A binder for this site on the endoribonuclease HigB has to cover a chemically mixed surface. Helices present methionine, alanine and threonine side chains alongside charged ones, while nearby loops add isoleucine, proline and serine. Any polar group buried here gives up its water and needs a partner in return.

The target sequence is: MIKSFRHKGLKRFYSSGSTAGIQVDHAKKLRMQLAALDTAISVEDMDIPGFRLHPLKGKDKGRWSIWVNGNWRMTFEFRDGNAYILDYEDYH

The starting binder is a nanobody of 115 residues: QVQLQESGGGLVQPGGSLRLSCAASGSIGRLFLMGWYRQPPGKQREWVATIYDTGRTNYADSVKGRFAISRDNAKNTVYLQMNDLKPEDTAVYYCNAISEDDESWGQGTQVTVSS

Folding the sequences together gives this model.
């Protein structure tokens, strides 16, 4: 289950479907990723081809990344069957 | 372009059982997961169960031990066996699927648990 967000635009998209705070052409992929994350009980449930699940290192140790499009990623912590502190980031 | 069609809903007494089916058709590429959601009267849609292409299954706490999700890959069909049904299980049940490039929903099938 998704429990919290860092990114306000992503939270708004999740809660209401509003694309005002995200790139509109990412909406389909983000909806697929949010739906999958909401049903996940372990982080391995997110190991879906095309999502490119991997753990982050260094200052972001304890977080995971999945690929949205281009340089964009969704990042999150995952513990006890829940996803926390979801972010939506451009890694230029 | 995956199309999903649910069936098997109906009226059942408390303690009874139903088996829902969801058949996938169309341009069925690789389906990474399929699942069931439900919308109780006057409430938001809620997740029920998911089955992954690996055979792994996940359940909402409210249905664990009573519901079982399964699939028949030869028929591209997912089932929800619902046992020990309760009035609070009354909802429209929706099938959902996620492929690499798309998310798909069925039209829903009504389940009513009433004496």
């Amino acid at each position: 289950m998704i429990k919290s967000f860092r990114h306000k635009g992503l939270k708004r998209f999740y809660s209401s479907g509003s694309t005002a705070g995200i790139q509109v052409d990412h909406a389909k992929k983000l909806r697929m990723q949010l739906a999958a994350l909401d049903t996940a009980i372990s982080v391995e449930d997110m190991d879906i081809p095309g999502f490119r699940l991997h753990p982050l290192k260094g200052k972001d140790k304890g977080r995971w990344s999945i690929w949205v499009n281009g340089n964009w990623r969704m990042t999150f912590e995952f513990r006890d069957g829940n996803a926390y502190i979801l972010d939506y980031e451009d890694y230029h | 372009q995956v199309q999903l069609q649910e069936s098997g809903g109906g009226l059942v007494q408390p303690g009874g059982s139903l088996r829902l089916s969801c058949a996938a058709s169309g341009s069925i590429g690789r389906l990474f997961l399929m699942g069931w959601y439900r919308q109780p009267p006057g409430k938001q849609r809620e997740w029920v169960a998911t089955i992954y292409d690996t055979g792994r299954t996940n359940y909402a706490d409210s249905v664990k031990g009573r519901f079982a999700i399964s699939r028949d890959n030869a028929k591209n069909t997912v089932y929800l066996q619902m046992n020990d049904l309760k009035p609070e299980d009354t909802a429209v049940y929706y099938c959902n699927a996620i492929s690499e490039d798309d998310e798909s929903w069925g039209q829903g099938t009504q389940v009513t648990v009433s004496s």

Residues are numbered sequentially along each chain, without an antibody numbering scheme. Every structure and binding outcome described here comes from computation, and none from experiment. Each design makes one replacement in the binder and is compared with the best design so far, initially the starting nanobody.

We begin with I98S in CDR3, where the isoleucine packs against the target's helical residues M32, A35 and A36. As a result of this replacement, predicted affinity falls sharply. The model no longer places the binder with confidence. Serine is small and polar, so it probably leaves this hydrophobic patch poorly covered.

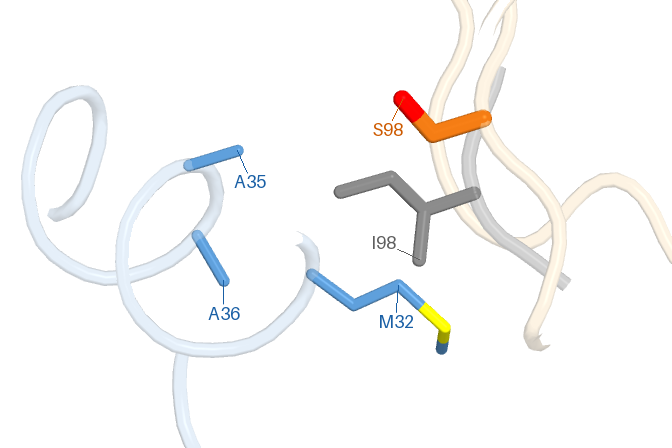
I98S beside the target's M32, A35 and A36, with the old side chain gray, the new one orange and target residues blue, as in all close-ups. These views use one predicted model apiece and draw its polar contacts as dashes; the text goes by what most predictions agree on, which may be fewer bonds.

Consider L33D in CDR1, which replaces a leucine resting on the target's A36. It hurts predicted binding badly, and no reliable bound arrangement emerges. A likely reason is that a carboxylate is costly to strip of water, and an alanine methyl group offers nothing in return.

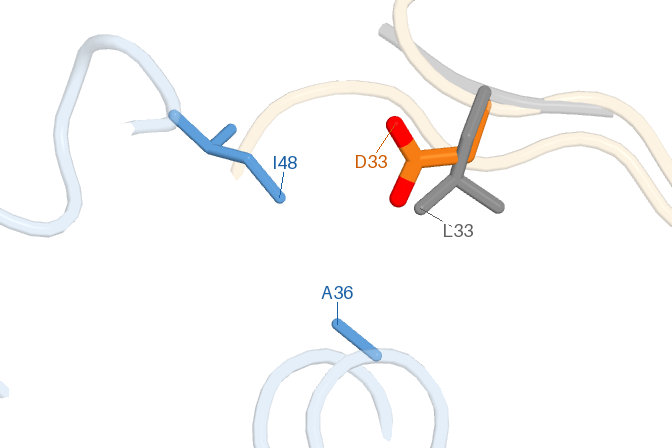
L33D laid onto the earlier design's pose, with the target's A36 and I48.

In CDR2, N58 hydrogen-bonds to the target's T39 backbone and to its D45, and also packs against its I41. When binding is examined for N58Y, the predicted result is a large loss relative to the best design so far. The binder's position becomes uncertain. Tyrosine is probably too bulky to occupy the amide's place, and its hydroxyl lies too far out to make the same bonds.

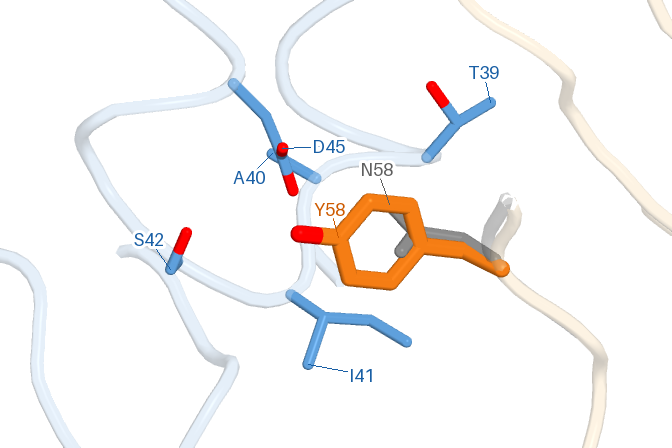
N58Y laid onto the earlier design's pose, with the target's T39, A40, I41, S42 and D45.

N58H puts a smaller ring in place of the same asparagine, between the target's T39, I41 and D45. Once it is introduced, the nanobody is predicted to be a weaker binder, again without a dependable pose. Histidine can donate and accept hydrogen bonds, but its ring presumably cannot match the geometry of the amide.

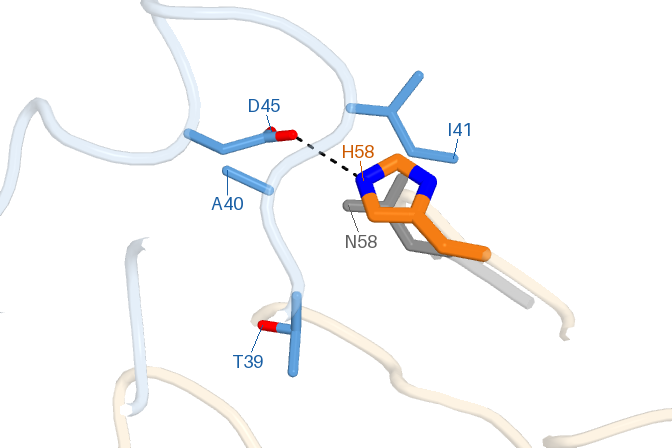
N58H with the target's T39, A40, I41 and D45.

Y52N, also in CDR2, removes a tyrosine that hydrogen-bonds to the target's T39 and lies against its D45. The computed verdict is an impaired binder. Its contacts cannot be assigned with confidence, but asparagine seems too short to supply both the ring's packing surface and the reach of its hydroxyl.

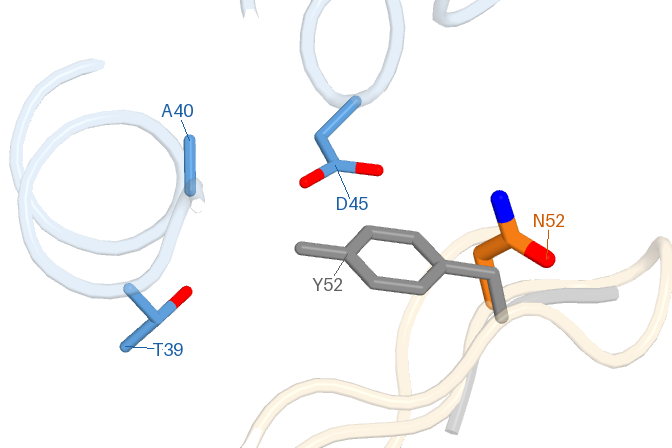
Y52N with the target's T39, A40 and D45.

R56K alters a CDR2 arginine that forms a hydrogen bond with the target's S42 and a salt bridge with its D45. As a result, predicted affinity increases greatly. Lysine keeps both interactions and also packs against D45, although the binder's L33 loses its contact with the target's A36. The slimmer, flexible side chain may settle more closely against the aspartate while preserving the charge pair. This becomes the best design so far, and K56 is carried forward.

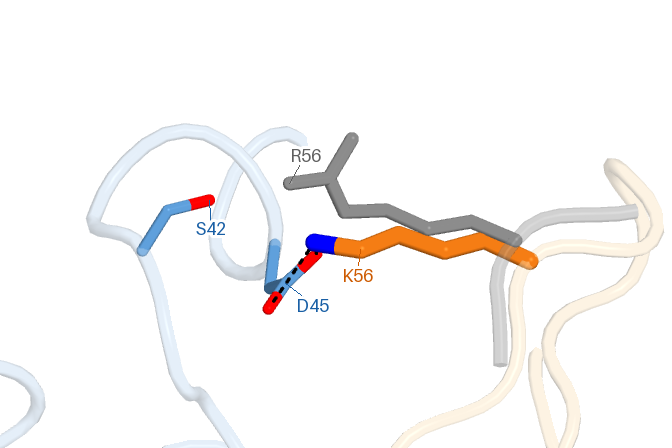
R56K with the target's S42 and D45.

Now take D101L in CDR3, where the aspartate only grazes the target's K28 and M32. It leaves predicted binding about the same. Leucine brushes those two residues just as lightly, suggesting that this position is too peripheral for added hydrophobicity to pay. D101 is retained.

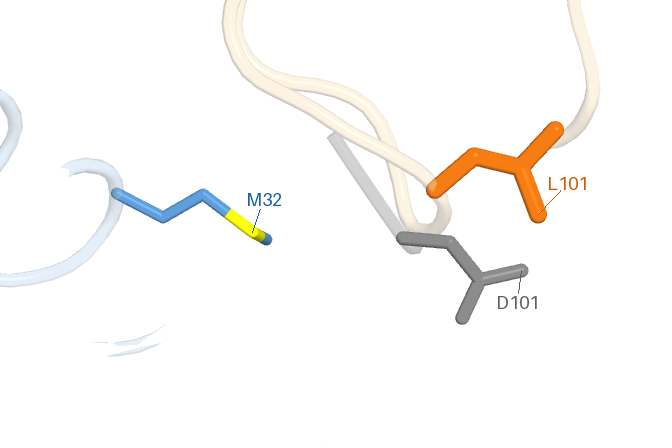
D101L with the target's M32.

I98N returns to the isoleucine covering the target's M32, A35 and A36. Binding is computed for this variant, and the result is a heavy loss against the best design so far. No trustworthy pose is found. Asparagine is closer to isoleucine in size than serine is, so the two results together suggest that nonpolar character matters here.

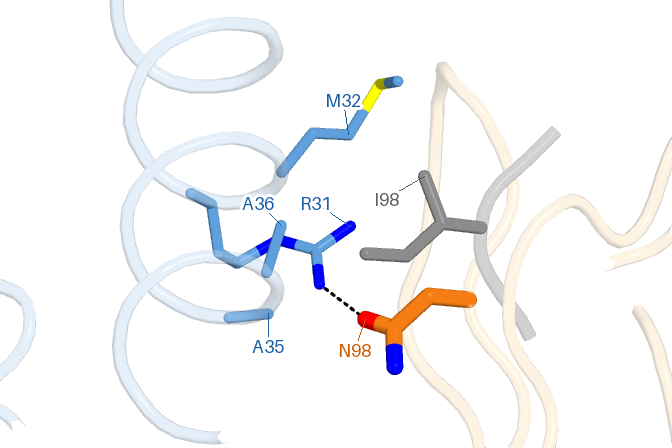
I98N with the target's R31, M32, A35 and A36.

N58D preserves the shape of the asparagine that bonds to the target's T39 backbone and D45. Once it is introduced, the nanobody is expected to be a much weaker binder, and the model cannot settle on a complex. Aspartate lacks the amide's hydrogen-bond donor and would bring a negative charge close to D45. Taken with the two ring replacements, this suggests that position 58 depends on both shape and bonding pattern.

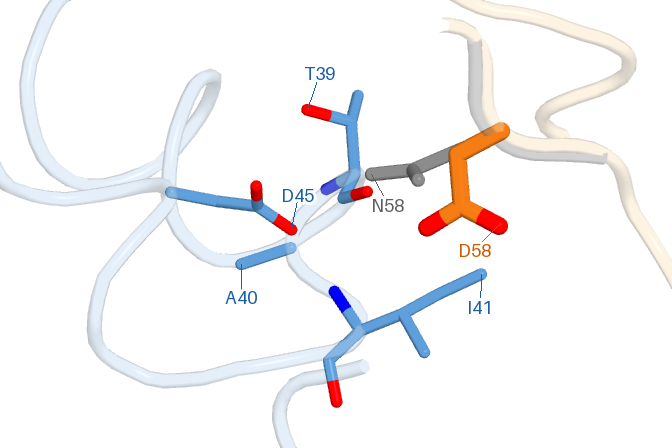
N58D laid onto the earlier design's pose, with the target's T39, A40, I41 and D45.

T50Y enlarges a CDR2 threonine that packs against the target's T39. The predicted verdict is a severely impaired binder, with no well-defined placement. The binder's W47, Y52 and N58 also gather around T39, which probably leaves no room for another aromatic ring.

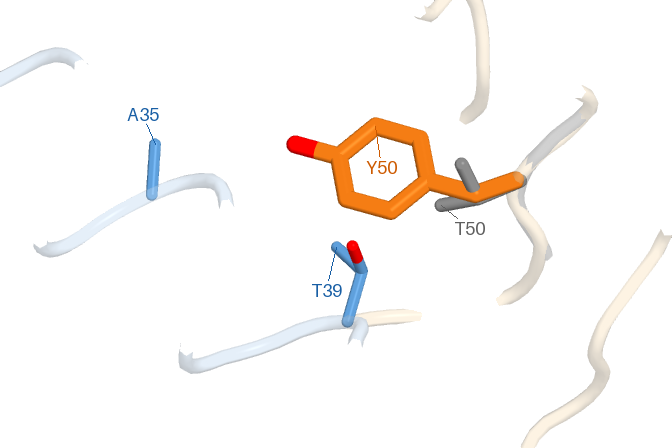
T50Y laid onto the earlier design's pose, with the target's A35 and T39.

F32H changes the CDR1 phenylalanine that lies on the target's loop residues I48 and P49. With this replacement, predicted affinity increases. Histidine packs against the same pair, so the contacts alone do not explain the gain. A smaller, more polar ring may suit a partly exposed position. The best design so far now carries H32 and K56.

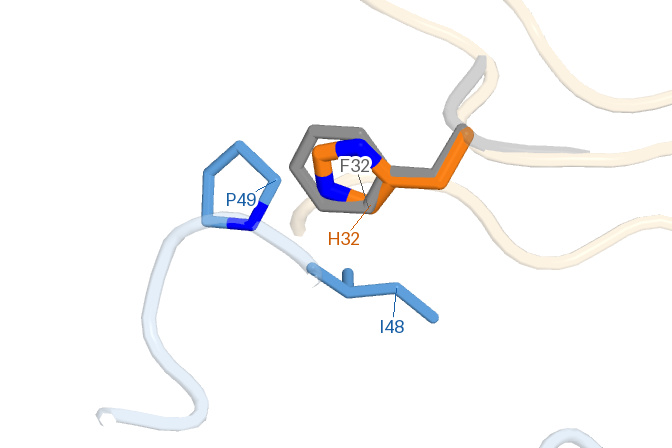
F32H with the target's I48 and P49.

Consider T50R, at the threonine that sits against the target's T39. It greatly hurts predicted binding and leaves the pose in doubt. Arginine differs chemically from tyrosine, but both are far larger than threonine, so crowding is the simplest explanation for the two results.

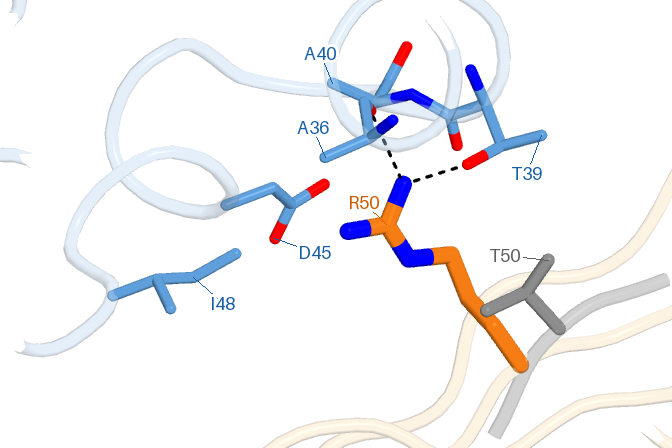
T50R with the target's A36, T39, A40, D45 and I48.

I98N is tried again, now with H32 present, removing the isoleucine from the target's M32, A35 and A36. The computed result is a large loss relative to the best design so far, once more without a credible pose. The gain in CDR1 apparently cannot compensate for a polar group on this hydrophobic patch.

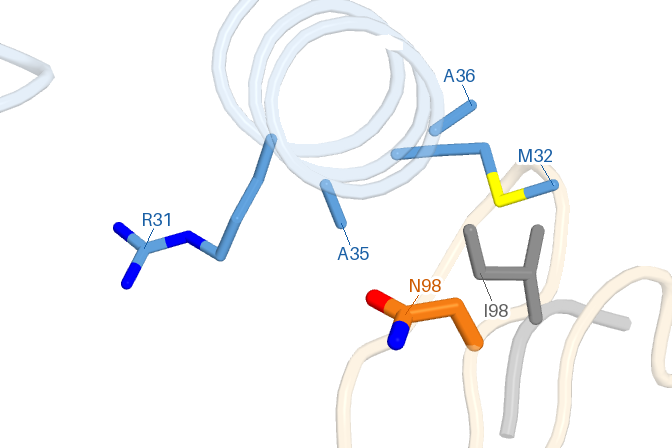
I98N in the H32 background, with the target's R31, M32, A35 and A36.

Y59L replaces a CDR2 tyrosine that makes only glancing contact with the target's I41. Once it is introduced, the nanobody is predicted to be neither appreciably tighter nor weaker. Leucine makes no consistent contact with the target, so the original touch probably contributes little. Y59 stays.

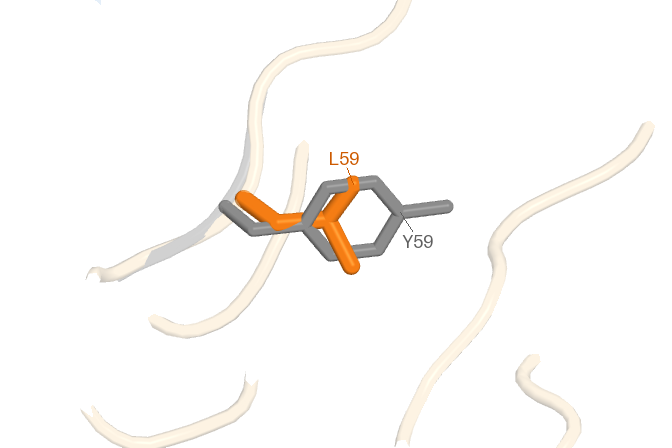
Y59L, with no target residue near enough to be drawn.

E103L changes a CDR3 glutamate that packs against the target's R31. The computed verdict is an improved binder. Leucine keeps that contact and reaches the target's A35 as well, while the binder's D102 loses its salt bridge to the target's K28. Arginine has a hydrocarbon stem, and covering it together with the alanine plausibly outweighs the lost charge pair. L103 joins H32 and K56 in the best design so far.

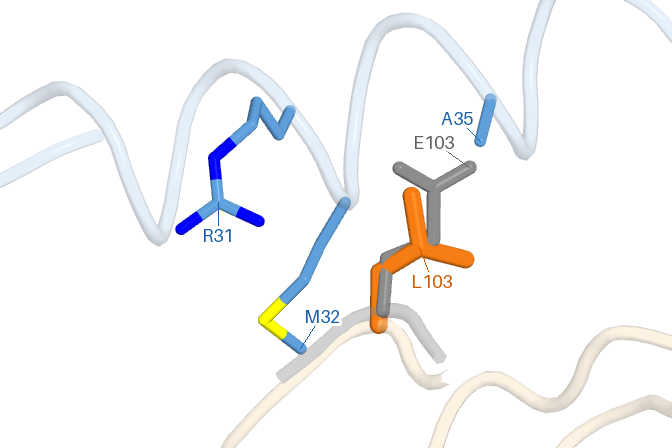
E103L with the target's R31, M32 and A35.

Y52D removes a tyrosine that now hydrogen-bonds to both the backbone and the side chain of the target's T39, while packing against its D45. As a result, predicted affinity decreases steeply, and the bound arrangement is unresolved. Like asparagine, aspartate lacks the ring and its reach, and it probably adds repulsion from D45.

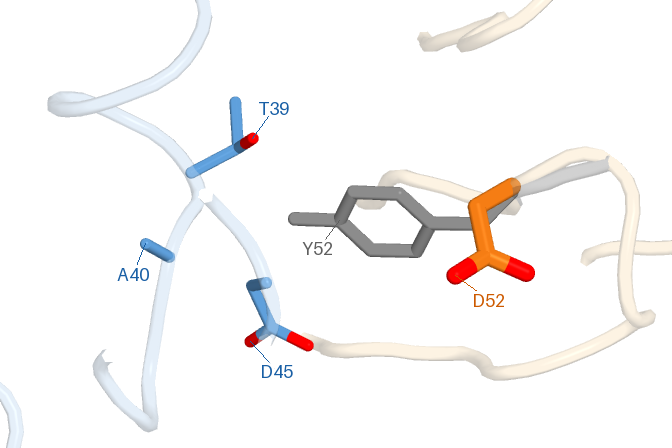
Y52D laid onto the earlier design's pose, with the target's T39, A40 and D45.

Now take L33I, at a leucine that by this stage only skims the target's T39 and I48. It hurts predicted binding. Isoleucine packs against the target's A36 and I48, and the binder's D101 gains a backbone hydrogen bond to the target's K28. However, the binder's Y52 loses both hydrogen bonds to T39, and its I98 loses contact with M32 on the target. Branching nearer the backbone may shift the binder enough to trade central interactions for less useful ones.

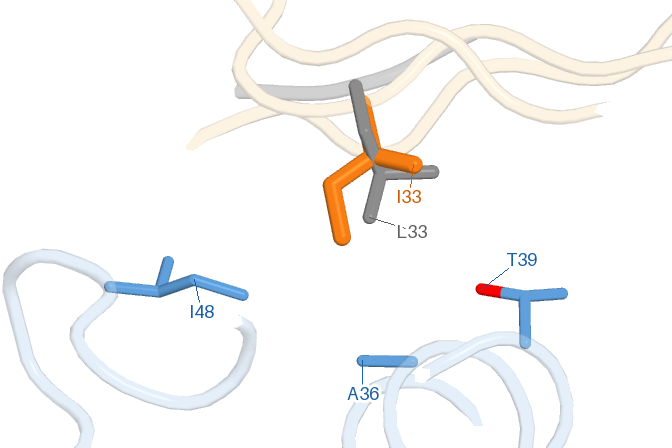
L33I with the target's A36, T39 and I48.

E100W replaces a CDR3 glutamate that lies just within reach of the target's M32. When binding is examined, the predicted result is a loss relative to the best design so far. Tryptophan makes no closer contact with M32, while the binder's L33 and W47 gain packing against the target's A36 and M1, respectively. These contacts do not explain the decline, though a large hydrophobic ring left mostly exposed would bring little benefit.

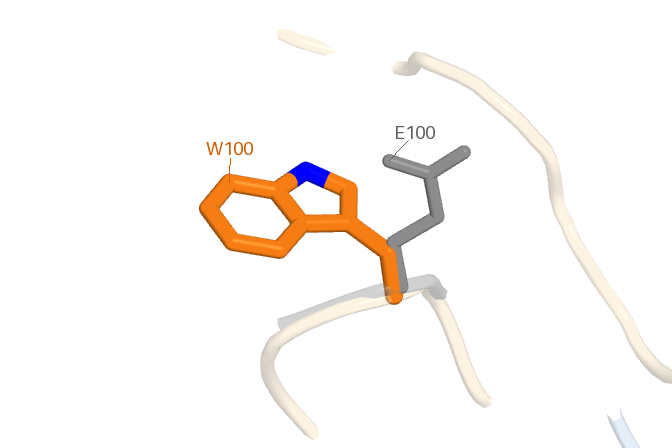
E100W, with no target residue close enough to be shown.

The best design overall combines F32H, R56K and E103L. It is predicted to bind far better than the starting nanobody, with a confidently modelled interface.

Its sequence is: QVQLQESGGGLVQPGGSLRLSCAASGSIGRLHLMGWYRQPPGKQREWVATIYDTGKTNYADSVKGRFAISRDNAKNTVYLQMNDLKPEDTAVYYCNAISEDDLSWGQGTQVTVSS

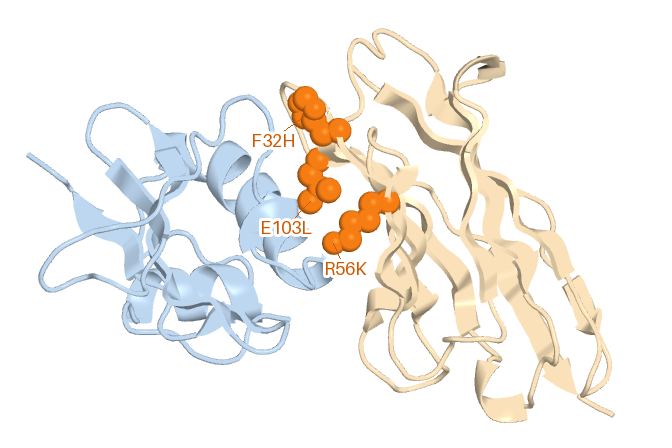
The final complex, with the target pale blue, the binder pale orange and the side chains that differ from the start as orange spheres.

The predictions favor a binder that meets the target's T39 and D45 with a precisely fitted CDR2. This means a small side chain such as threonine at position 50, tyrosine at 52, a positively charged lysine at 56 and the neutral amide of asparagine at 58, with framework W47 also packing on T39. Over the target's helix, they favor aliphatic side chains: isoleucine at 98 against M32, A35 and A36, and leucine at 103 against R31 and A35. Histidine at binder position 32 suits the target's I48 and P49, and leucine is preferred at 33 despite its light contact.

The same predictions argue against polar residues at binder position 98, bulky ones at 50 or 58, short ones at 52, and aspartate at 33, 52 or 58. Hydrophobic replacements at the marginal positions 59, 100 and 101 bring no computed gain, and extra contacts are not favored when they come at the expense of the hydrogen bonds to the target's T39.